Q: An arginine on a loop near the target's N-terminus sits among side chains from both domains of an antibody Fv. The target is a HigA family addiction module antidote protein from Bacteroidota.

Target sequence: MADYKVVNSRGKEIYTDVNLHPGEILQMELAARNIKKAECAELLGIKPGHFSELLHGKRHVSAATAIRLQKLLGISAEYWMRIQVYHDLFIERNKKSEAA

Starting Fv: VH: EVKLEESGGGLVQPGGSMKLSCVASGITFSRNLMSWVRQSPEKGLEWVAEIDGKANNYATHYAASVKGRFTISRDDSKSSVYLQMNNLRPEDTGIYYCTTEINTILIPMYWGQGTSLTVSS VL: DIVLTQSPASLAVSLGQRATISCRASESVKNIFGNNLNWFQQRPGQPPKLLIYAASNLESGVPARFSGSGSGTDFSLNIHPMEEDDTAMYFCQQLSKYSQTFGGGTKLEIK

Structure prediction before any mutation:
């Protein structure tokens, strides 16, 4: 299966990990910018528990959230949505045949 | 806090060689791209060379003006980047800055204090 | 290489007033990630210091009187209100996949 890798704005790979959920990438970005999780949740209008689920890959980045992330962090909404799509496909491909 | 400390500059004759070093702290060194940028009154700020981190297999790239004469390298165990400069020319004269890109989606860049190189007869 | 043209080359601004510095790129620096353009301040005898990254993101510890705007090929750095400490050279920079280029700089001083 082809691995998806996250790239920066120069098109260079950021992480050695592959198939990351956009929430995991967001967590790393917040840490690099020294932005607190609670502050980000408030600015995005997301309940703290739901935001925790997002950061740990248990909740999708919605289009509405992606647009707010663009306004907050300057990273395009399309970037977040693409990462979500690749992650979802990776998860779904690894589910099949496990019904045993 | 990101800190970069350059060393190795000085006076050298045309055709000579010099090696610059830069020690970094306050970053996860192996993840970050390192580069050298030089500054002169005539040419302003000019990118010289870069070396990627581990995720990009330590790939190197050079400005056309130095390609074949300069070699960038790094030692992640020492958090250090180097610039070997051969066949130096007067137009290589300037202040050489070590720089790093924080390897995140949007790329903040930080600079060292610089080390002076003078290529003169 | 993408050529960055800064204007003006030199600017004198009264204390408390607005200083505006332009950077124009020979081709778009915008991609799906945004605008890959940084602004630096260089005070006399010092190295460049990051002010703004990705066109409009203020670096931590930089005063809010600095702001960046623009997209694609046309970018501006604004300083309002102008303070004595702001006397310096200002540079824009773009980052492409395999190269970096800088503007020629703008000298800003108190009128």
């Amino acid at each position: 299966m082809a691995d998806y890798k996250v790239v920066n704005s120069r098109g260079k790979e950021i992480y050695t990990d592959v198939n990351l959920h956009p929430g995991e990438i967001l967590q790393m970005e917040l840490a690099a910018r020294n932005i607190k999780k609670a502050e980000c949740a408030e600015l995005l209008g997301i309940k703290p528990g739901h935001f925790s689920e997002l950061l740990h890959g248990k909740r999708h980045v919605s289009a509405a959230t992606a647009i707010r992330l663009q306004k907050l962090l300057g990273i395009s909404a399309e970037y977040w949505m693409r990462i979500q799509v690749y992650h979802d496909l990776f998860i779904e491909r690894n589910k099949k045949s496990e019904a045993a | 806090e990101v800190k970069l400390e350059e060393s190795g500059g000085g006076l050298v004759q045309p055709g000579g060689s010099m090696k610059l070093s830069c020690v970094a702290s306050g970053i996860t060194f192996s993840r970050n791209l390192m580069s050298w940028v030089r500054q002169s009154p005539e040419k302003g700020l000019e990118w010289v060379a870069e070396i990627d981190g581990k995720a990009n297999n330590y790939a190197t790239h050079y400005a056309a003006s130095v390609k074949g004469r300069f070699t960038i390298s790094r030692d992640d165990s020492k958090s250090s980047v180097y610039l070997q400069m051969n066949n130096l020319r007067p137009e290589d004269t300037g202040i050489y800055y070590c720089t790093t890109e924080i390897n995140t989606i949007l790329i903040p860049m930080y600079w060292g204090q610089g080390t002076s190189l003078t290529v003169s007869s | 290489d993408i050529v960055l043209t800064q204007s003006p080359a030199s600017l004198a601004v009264s204390l408390g007033q607005r200083a505006t510095i332009s950077c124009r790129a020979s081709e778009s620096v915008k991609n799906i990630f945004g605008n890959n353009l940084n602004w630096f301040q260089q005070r006399p005898g010092q190295p460049p210091k990051l002010l703004i990254y990705a066109a409009s993101n203020l670096e931590s510890g930089v005063p809010a009187r600095f702001s960046g705007s623009g997209s694609g090929t046309d970018f501006s750095l604004n300083i309002h209100p102008m303070e004595e400490d702001d006397t310096a050279m200002y540079f824009c920079q773009q980052l492409s996949k395999y190269s970096q280029t800088f503007g020629g700089g703008t000298k800003l001083e108190i009128k």

How should I read what follows?

A: Every structure and binding effect here is computed, not measured. Numbering is sequential along each chain. Residues marked VH or VL are the binder's, and the rest are the target's, including that arginine, Arg10. Each candidate is built on the reference, the best design so far.

Q: VH Thr104 rests on Ala32, and VH Leu106 on Gly74 and Ile75. What would you expect VH threonine 104 to methionine and leucine 106 to phenylalanine to do to binding?

A: Probably weaken it. The methionine reaches Met28 and Glu29 and the phenylalanine adds Ser9, but packing on Lys12, Glu13 and Tyr15 is lost elsewhere. The extra bulk may shift the Fv.

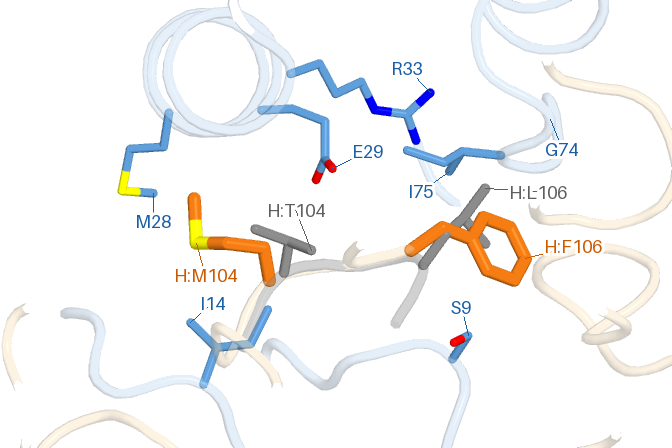
VH threonine 104 to methionine and leucine 106 to phenylalanine near Met28, Glu29 and Ile75, with old side chains gray, new ones orange and target residues blue. Only one of the repeated predictions is pictured each time, with dashes for its possible hydrogen bonds; the discussion ignores those that don't recur across predictions.

Q: VH Asn56 lies against Lys12 and Glu13, hydrogen-bonding to the latter's backbone, while VL Tyr98 grazes Arg10 and Lys12. Should VH asparagine 56 to glutamine with VL tyrosine 98 to phenylalanine bind worse than the reference?

A: Yes, worse in the prediction, with no reliable placement. The longer amide may overshoot the backbone.

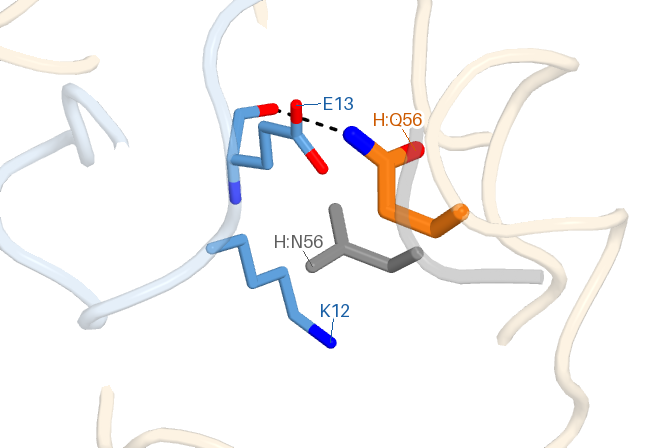
VH asparagine 56 to glutamine beside Lys12 and Glu13.

Q: VH Leu33 touches Lys12, and VH Ile107 touches Asn8 and Arg10. Assume VH leucine 33 to tyrosine and isoleucine 107 to glycine. Is binding predicted to drop?

A: Yes, sharply, and the pose becomes uncertain. Tyrosine may crowd Lys12, while glycine leaves nothing to support Arg10.

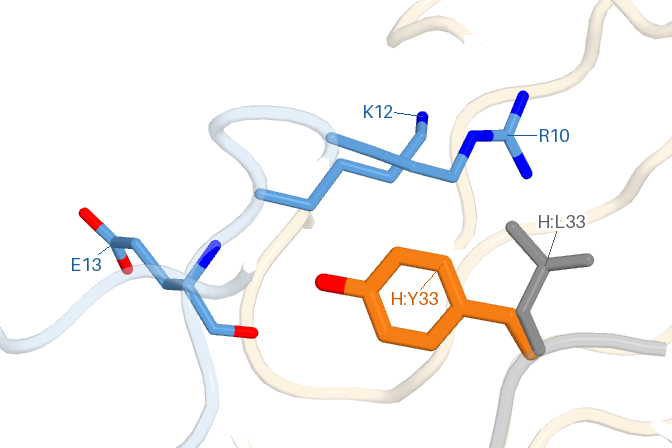
VH leucine 33 to tyrosine near Arg10, Lys12 and Glu13, overlaid on the reference pose.

Q: VH Ile105 hydrogen-bonds through its backbone to Ser9 and Glu29 and nestles against Ile25, Glu29, Ile75 and Tyr79. VL Phe33 covers Val7, Asn8, Ser9 and Tyr79. What do you expect from VH isoleucine 105 to histidine with VL phenylalanine 33 to serine?

A: Probably much weaker binding. No dependable complex emerges, plausibly because both hydrophobic partners of Tyr79 turn polar.

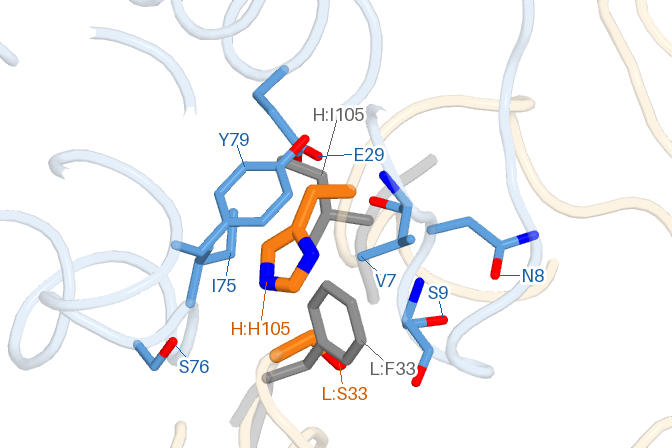
VH isoleucine 105 to histidine and VL phenylalanine 33 to serine around Ser9, Ile75 and Tyr79.

Q: VL Asn31 hydrogen-bonds to the Ser9 backbone. VL Ile32 leans on Arg82, its backbone bonding to Ser76. Should VL asparagine 31 to threonine with isoleucine 32 to glutamate bind worse?

A: No, it should bind better, and it becomes the reference. The threonine only brushes Ser9, but the glutamate forms a salt bridge with Arg82, and VH Thr104 gains Glu29. The charge pair plausibly outweighs the lost hydrogen bonds, though neither substitution appears alone.

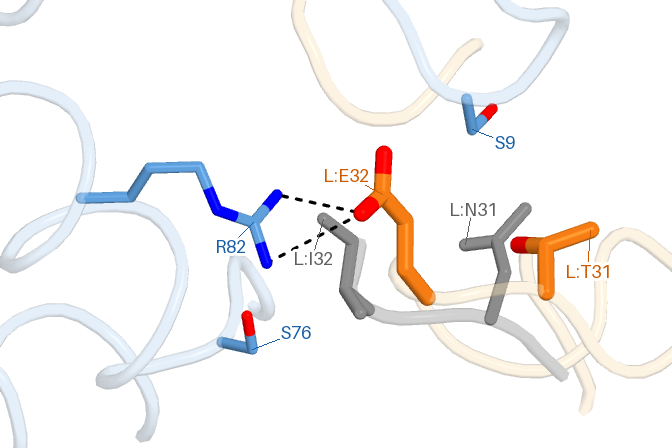
VL asparagine 31 to threonine and isoleucine 32 to glutamate near Ser9, Ser76 and Arg82.

Q: VH Ala55 sits on Glu13 and Tyr15, and VL Asn57 skims Leu73 and Gly74. Assume VH alanine 55 to serine and VL asparagine 57 to aspartate. Is a drop predicted?

A: Yes, a large one, without a trustworthy pose. A hydroxyl may suit that packing spot poorly, or the new charge may be responsible.

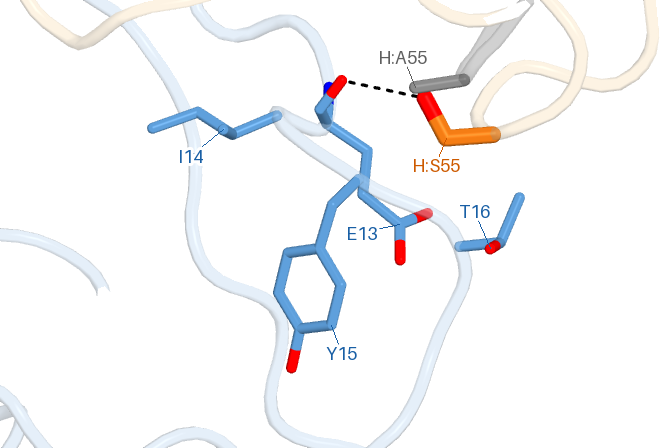
VH alanine 55 to serine beside Glu13 through Thr16.

Q: VH Glu101 lies along Arg10 and forms a salt bridge with it. What would VH glutamate 101 to serine do, again with VH alanine 55 to serine?

A: Probably weaken binding greatly. The placement is unresolved. Arg10 loses a countercharge, but the serine at VH 55 remains a suspect too.

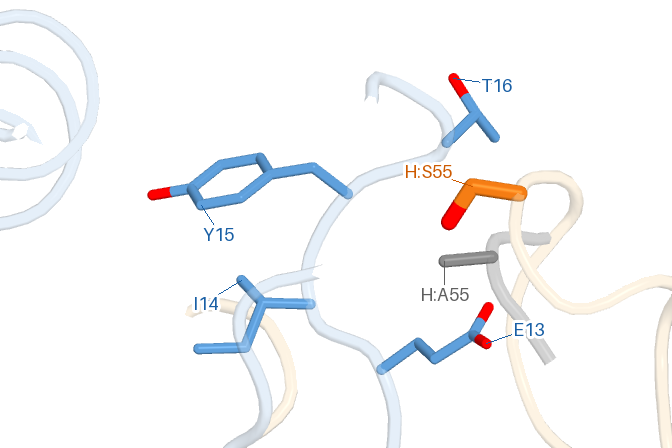
VH alanine 55 to serine near Glu13 and Tyr15, overlaid on the reference pose.

Q: VL Asn36 hydrogen-bonds to Ser9's side chain and backbone, near where VL Phe33 covers Val7 through Ser9 and Tyr79. Should VL phenylalanine 33 to leucine with asparagine 36 to tyrosine bind worse?

A: Yes, far worse, as modelled. The leucine misses Val7, and the tyrosine touches Ser9 and Arg10 without either hydrogen bond. VH contacts with Glu29 and Gly74 also go. Packing seems a poor replacement for the amide's bonds.

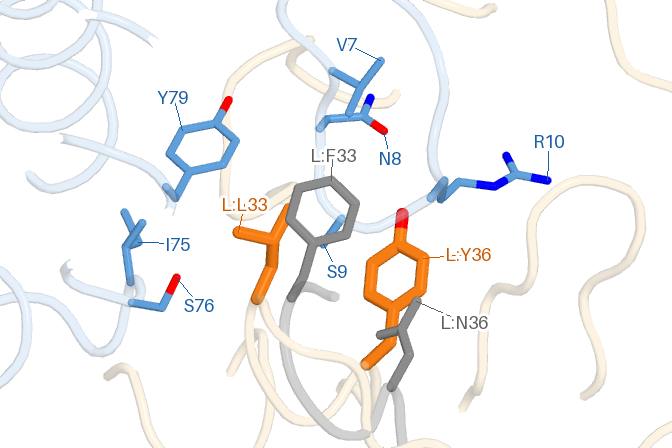
VL phenylalanine 33 to leucine and asparagine 36 to tyrosine around Val7, Ser9 and Tyr79.

Q: VH Glu50 forms salt bridges with Arg10 and Lys12. Assume VH glutamate 50 to aspartate, plus alanine 55 to glycine over Glu13 and Tyr15. Is binding predicted to fall?

A: Yes, it is predicted to fall, although the VL Ser99 backbone gains a bond to Arg10. Aspartate makes no lasting contact, presumably being too short, and glycine hardly reaches either neighbour.

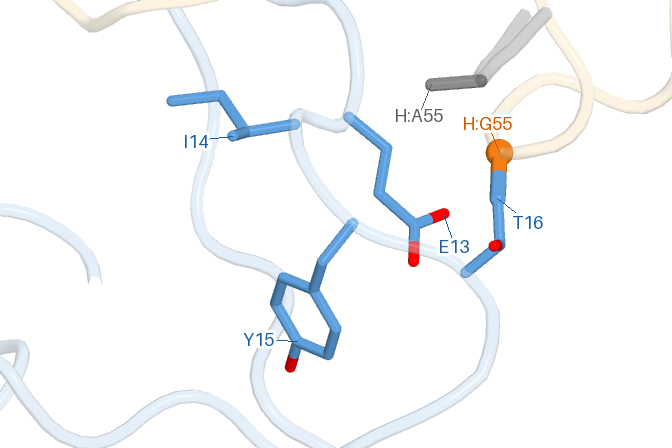
VH alanine 55 to glycine beside Glu13 and Tyr15.

Q: VL Leu95 flanks Arg10, and VH Asn56 holds the Glu13 backbone. What do you expect from VH asparagine 56 to serine with VL leucine 95 to tyrosine?

A: Probably a large loss of binding. The tyrosine keeps Arg10 and adds a backbone hydrogen bond, but the serine disengages, and nearby packing on Lys12, Glu13 and Tyr15 disappears. Asparagine's length may be what fits here.

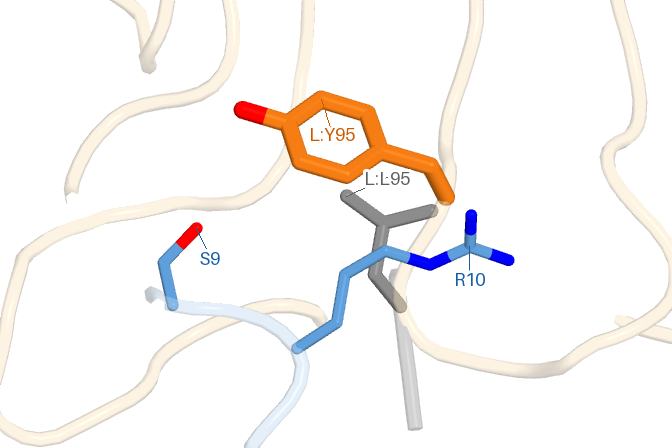
VL leucine 95 to tyrosine near Ser9 and Arg10.

Q: The VL Lys97 backbone bonds to Arg10 and Lys12, and VH Ala55 still meets Glu13 and Tyr15. Should VH alanine 55 to proline with VL lysine 97 to proline bind worse?

A: No, it is expected to bind better, and both carry forward. VH Pro55 spans Glu13 through Thr16, while VL Pro97 keeps the Lys12 bond. VH Asn103 and Ile105 gain contacts with Ile14. Broader packing, stiffer loops or one less positive charge near Arg10 could each contribute.

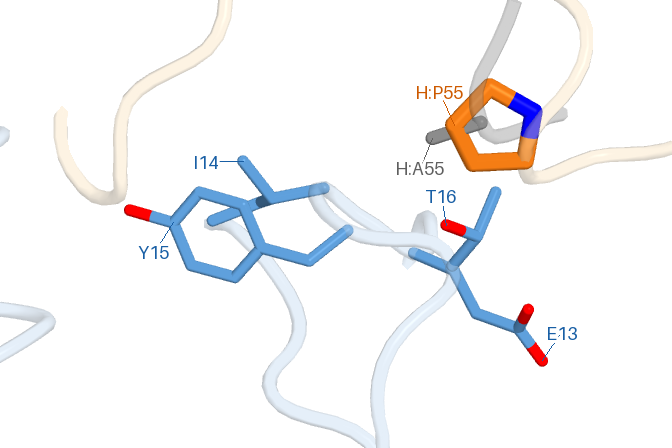
VH alanine 55 to proline against Glu13, Ile14, Tyr15 and Thr16.

Q: VH Glu50 pairs with Arg10 and Lys12, and VH Thr104 touches Glu29. Assume VH glutamate 50 to proline and threonine 104 to proline. Is a drop predicted?

A: Yes, a steep one, with no convincing pose. The bridging acid is gone, and either proline could distort the backbone.

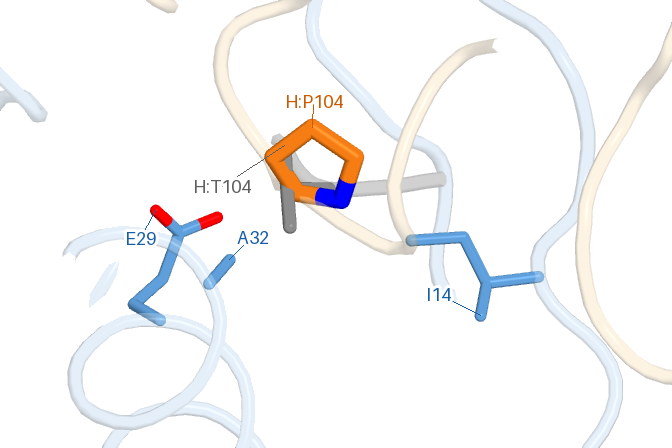
VH threonine 104 to proline near Ile14, Glu29 and Ala32.

Q: VH Asn103 rests on Ile14 and bonds to its backbone, while VL Phe33 covers Val7 through Ser9 and Tyr79. What would VH asparagine 103 to leucine with VL phenylalanine 33 to asparagine do?

A: Probably weaken binding markedly. The leucine touches Ile14 without the hydrogen bond, the asparagine keeps only Tyr79, and VH Pro55 slips off Glu13 and Ile14. The target's loop appears less well held.

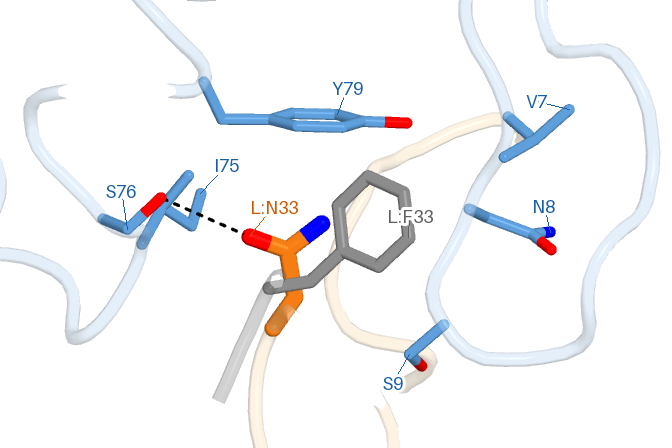
VL phenylalanine 33 to asparagine near Val7, Ser9 and Tyr79.

Q: VH Ile107 contacts Asn8 and Arg10, and VL Tyr98 grazes Arg10. Should VH isoleucine 107 to methionine with VL tyrosine 98 to isoleucine bind worse?

A: No, it should bind better, making it the reference. Both keep the same partners and VH Ile105 loses Ile14, so the contacts do not explain the gain. Flexible methionine may simply fit more easily.

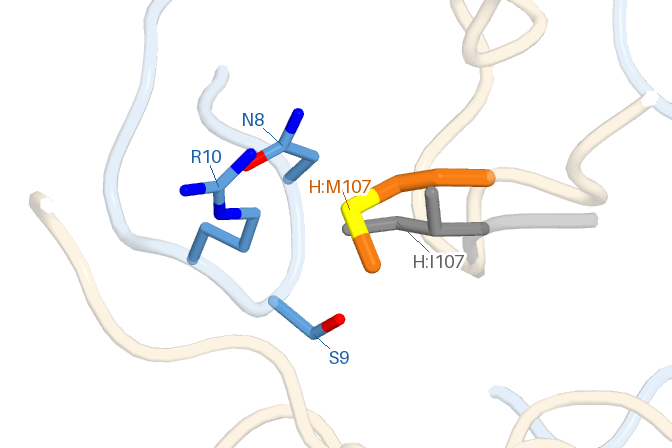
VH isoleucine 107 to methionine beside Asn8, Ser9 and Arg10.

Q: VH Pro55 spans Glu13 through Thr16, and VL Gln100 scarcely meets Arg10. Assume VH proline 55 to serine and VL glutamine 100 to tryptophan. Is binding predicted to drop?

A: Yes, heavily. The serine trades that packing for a bond to the Glu13 backbone, and the tryptophan stays peripheral. Despite gains elsewhere, VL backbone bonds to Arg10 and Lys12 vanish, suggesting a looser grip on the loop.

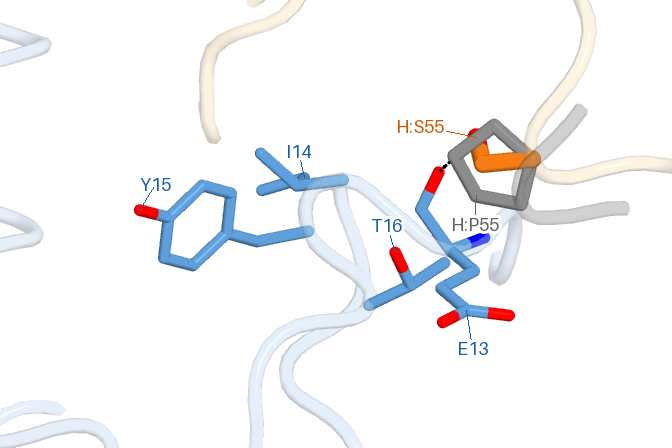
VH proline 55 to serine beside Glu13 through Thr16.

Q: VH Glu101 pairs with Arg10, and VH Ile105 fits against Glu29, Ile75 and Tyr79. What do you expect from VH glutamate 101 to lysine with isoleucine 105 to threonine?

A: Probably far weaker binding, and the pose is unsettled. Lysine would repel Arg10, and threonine offers less hydrophobic surface.

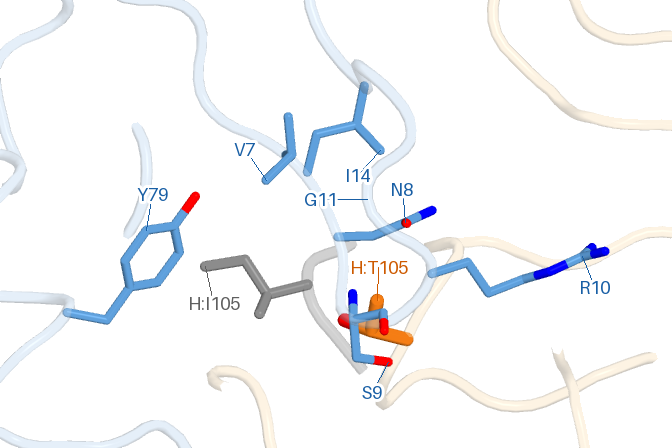
VH isoleucine 105 to threonine near Ser9, Ile14 and Tyr79, overlaid on the reference pose.

Q: VH Glu101 and VL Glu32 form salt bridges with Arg10 and Arg82, respectively. Should VH glutamate 101 to serine with VL glutamate 32 to arginine bind worse?

A: Yes, much worse in the prediction, with no credible docking. Removing one charge pair and making the other repulsive is the likely cause.

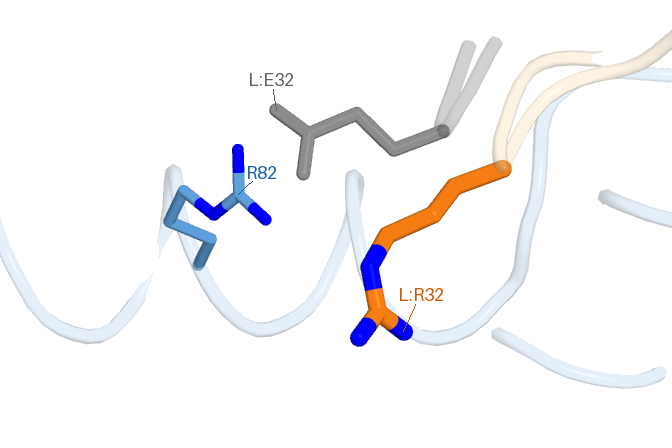
VL glutamate 32 to arginine facing Arg82, overlaid on the reference pose.

Q: VL Leu95 presses on Arg10, and the VL Ser96 backbone bonds to it. Assume VL leucine 95 to asparagine and serine 96 to tyrosine. Is a drop predicted?

A: Yes, a large one. The asparagine keeps Arg10 and adds a backbone bond, but the tyrosine loses the serine's bond, and VH packing on Arg10 and Lys12 thins. The pocket around them may be distorted.

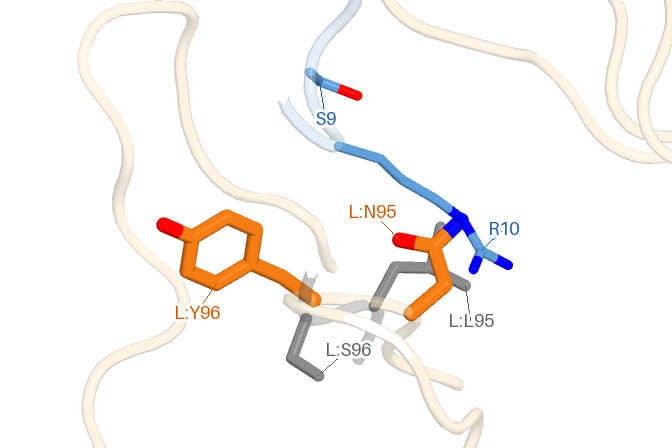
VL leucine 95 to asparagine and serine 96 to tyrosine near Ser9 and Arg10.

Q: Which design comes out best?

A: The one that gains VH Pro55 and Met107 and VL Thr31, Glu32, Pro97 and Ile98. It is predicted to bind far better than the start, with a confidently modelled interface.

Final Fv: VH: EVKLEESGGGLVQPGGSMKLSCVASGITFSRNLMSWVRQSPEKGLEWVAEIDGKPNNYATHYAASVKGRFTISRDDSKSSVYLQMNNLRPEDTGIYYCTTEINTILMPMYWGQGTSLTVSS VL: DIVLTQSPASLAVSLGQRATISCRASESVKTEFGNNLNWFQQRPGQPPKLLIYAASNLESGVPARFSGSGSGTDFSLNIHPMEEDDTAMYFCQQLSPISQTFGGGTKLEIK

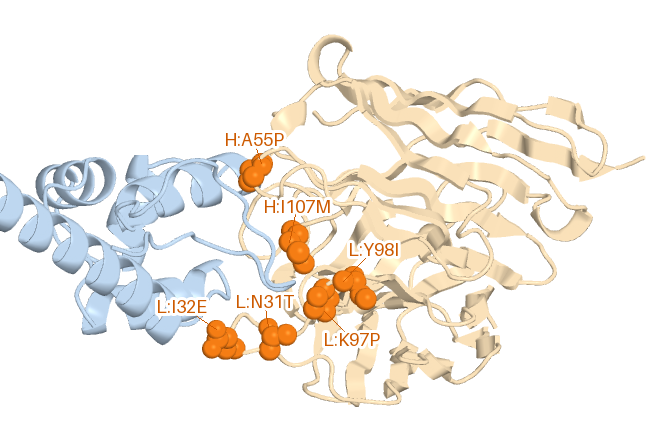
The final complex, with the target pale blue, the binder pale orange and side chains that differ from the start as orange spheres.

Q: What does this target want from a binder?

A: Substitutions come in pairs, so individual credit is inferred. The predictions favor acids facing its positive charges: VH Glu50, Asp52 and Glu101 around Arg10 and Lys12, and VL Glu32 at Arg82. They favor hydrophobic VH Ile105 and aromatic VL Phe33 against Tyr79, VL Leu95 and VH Met107 beside Arg10, and proline at VH 55 along Glu13 through Thr16. Asparagines at VL 36 and VH 56 supply hydrogen bonds to Ser9 and Glu13.

They disfavor shortening, removing or reversing the glutamates, making the hydrophobic positions polar, placing serine or glycine at VH 55, and putting tyrosine at VH 33 or VL 36, 95 or 96, close to the target's loop.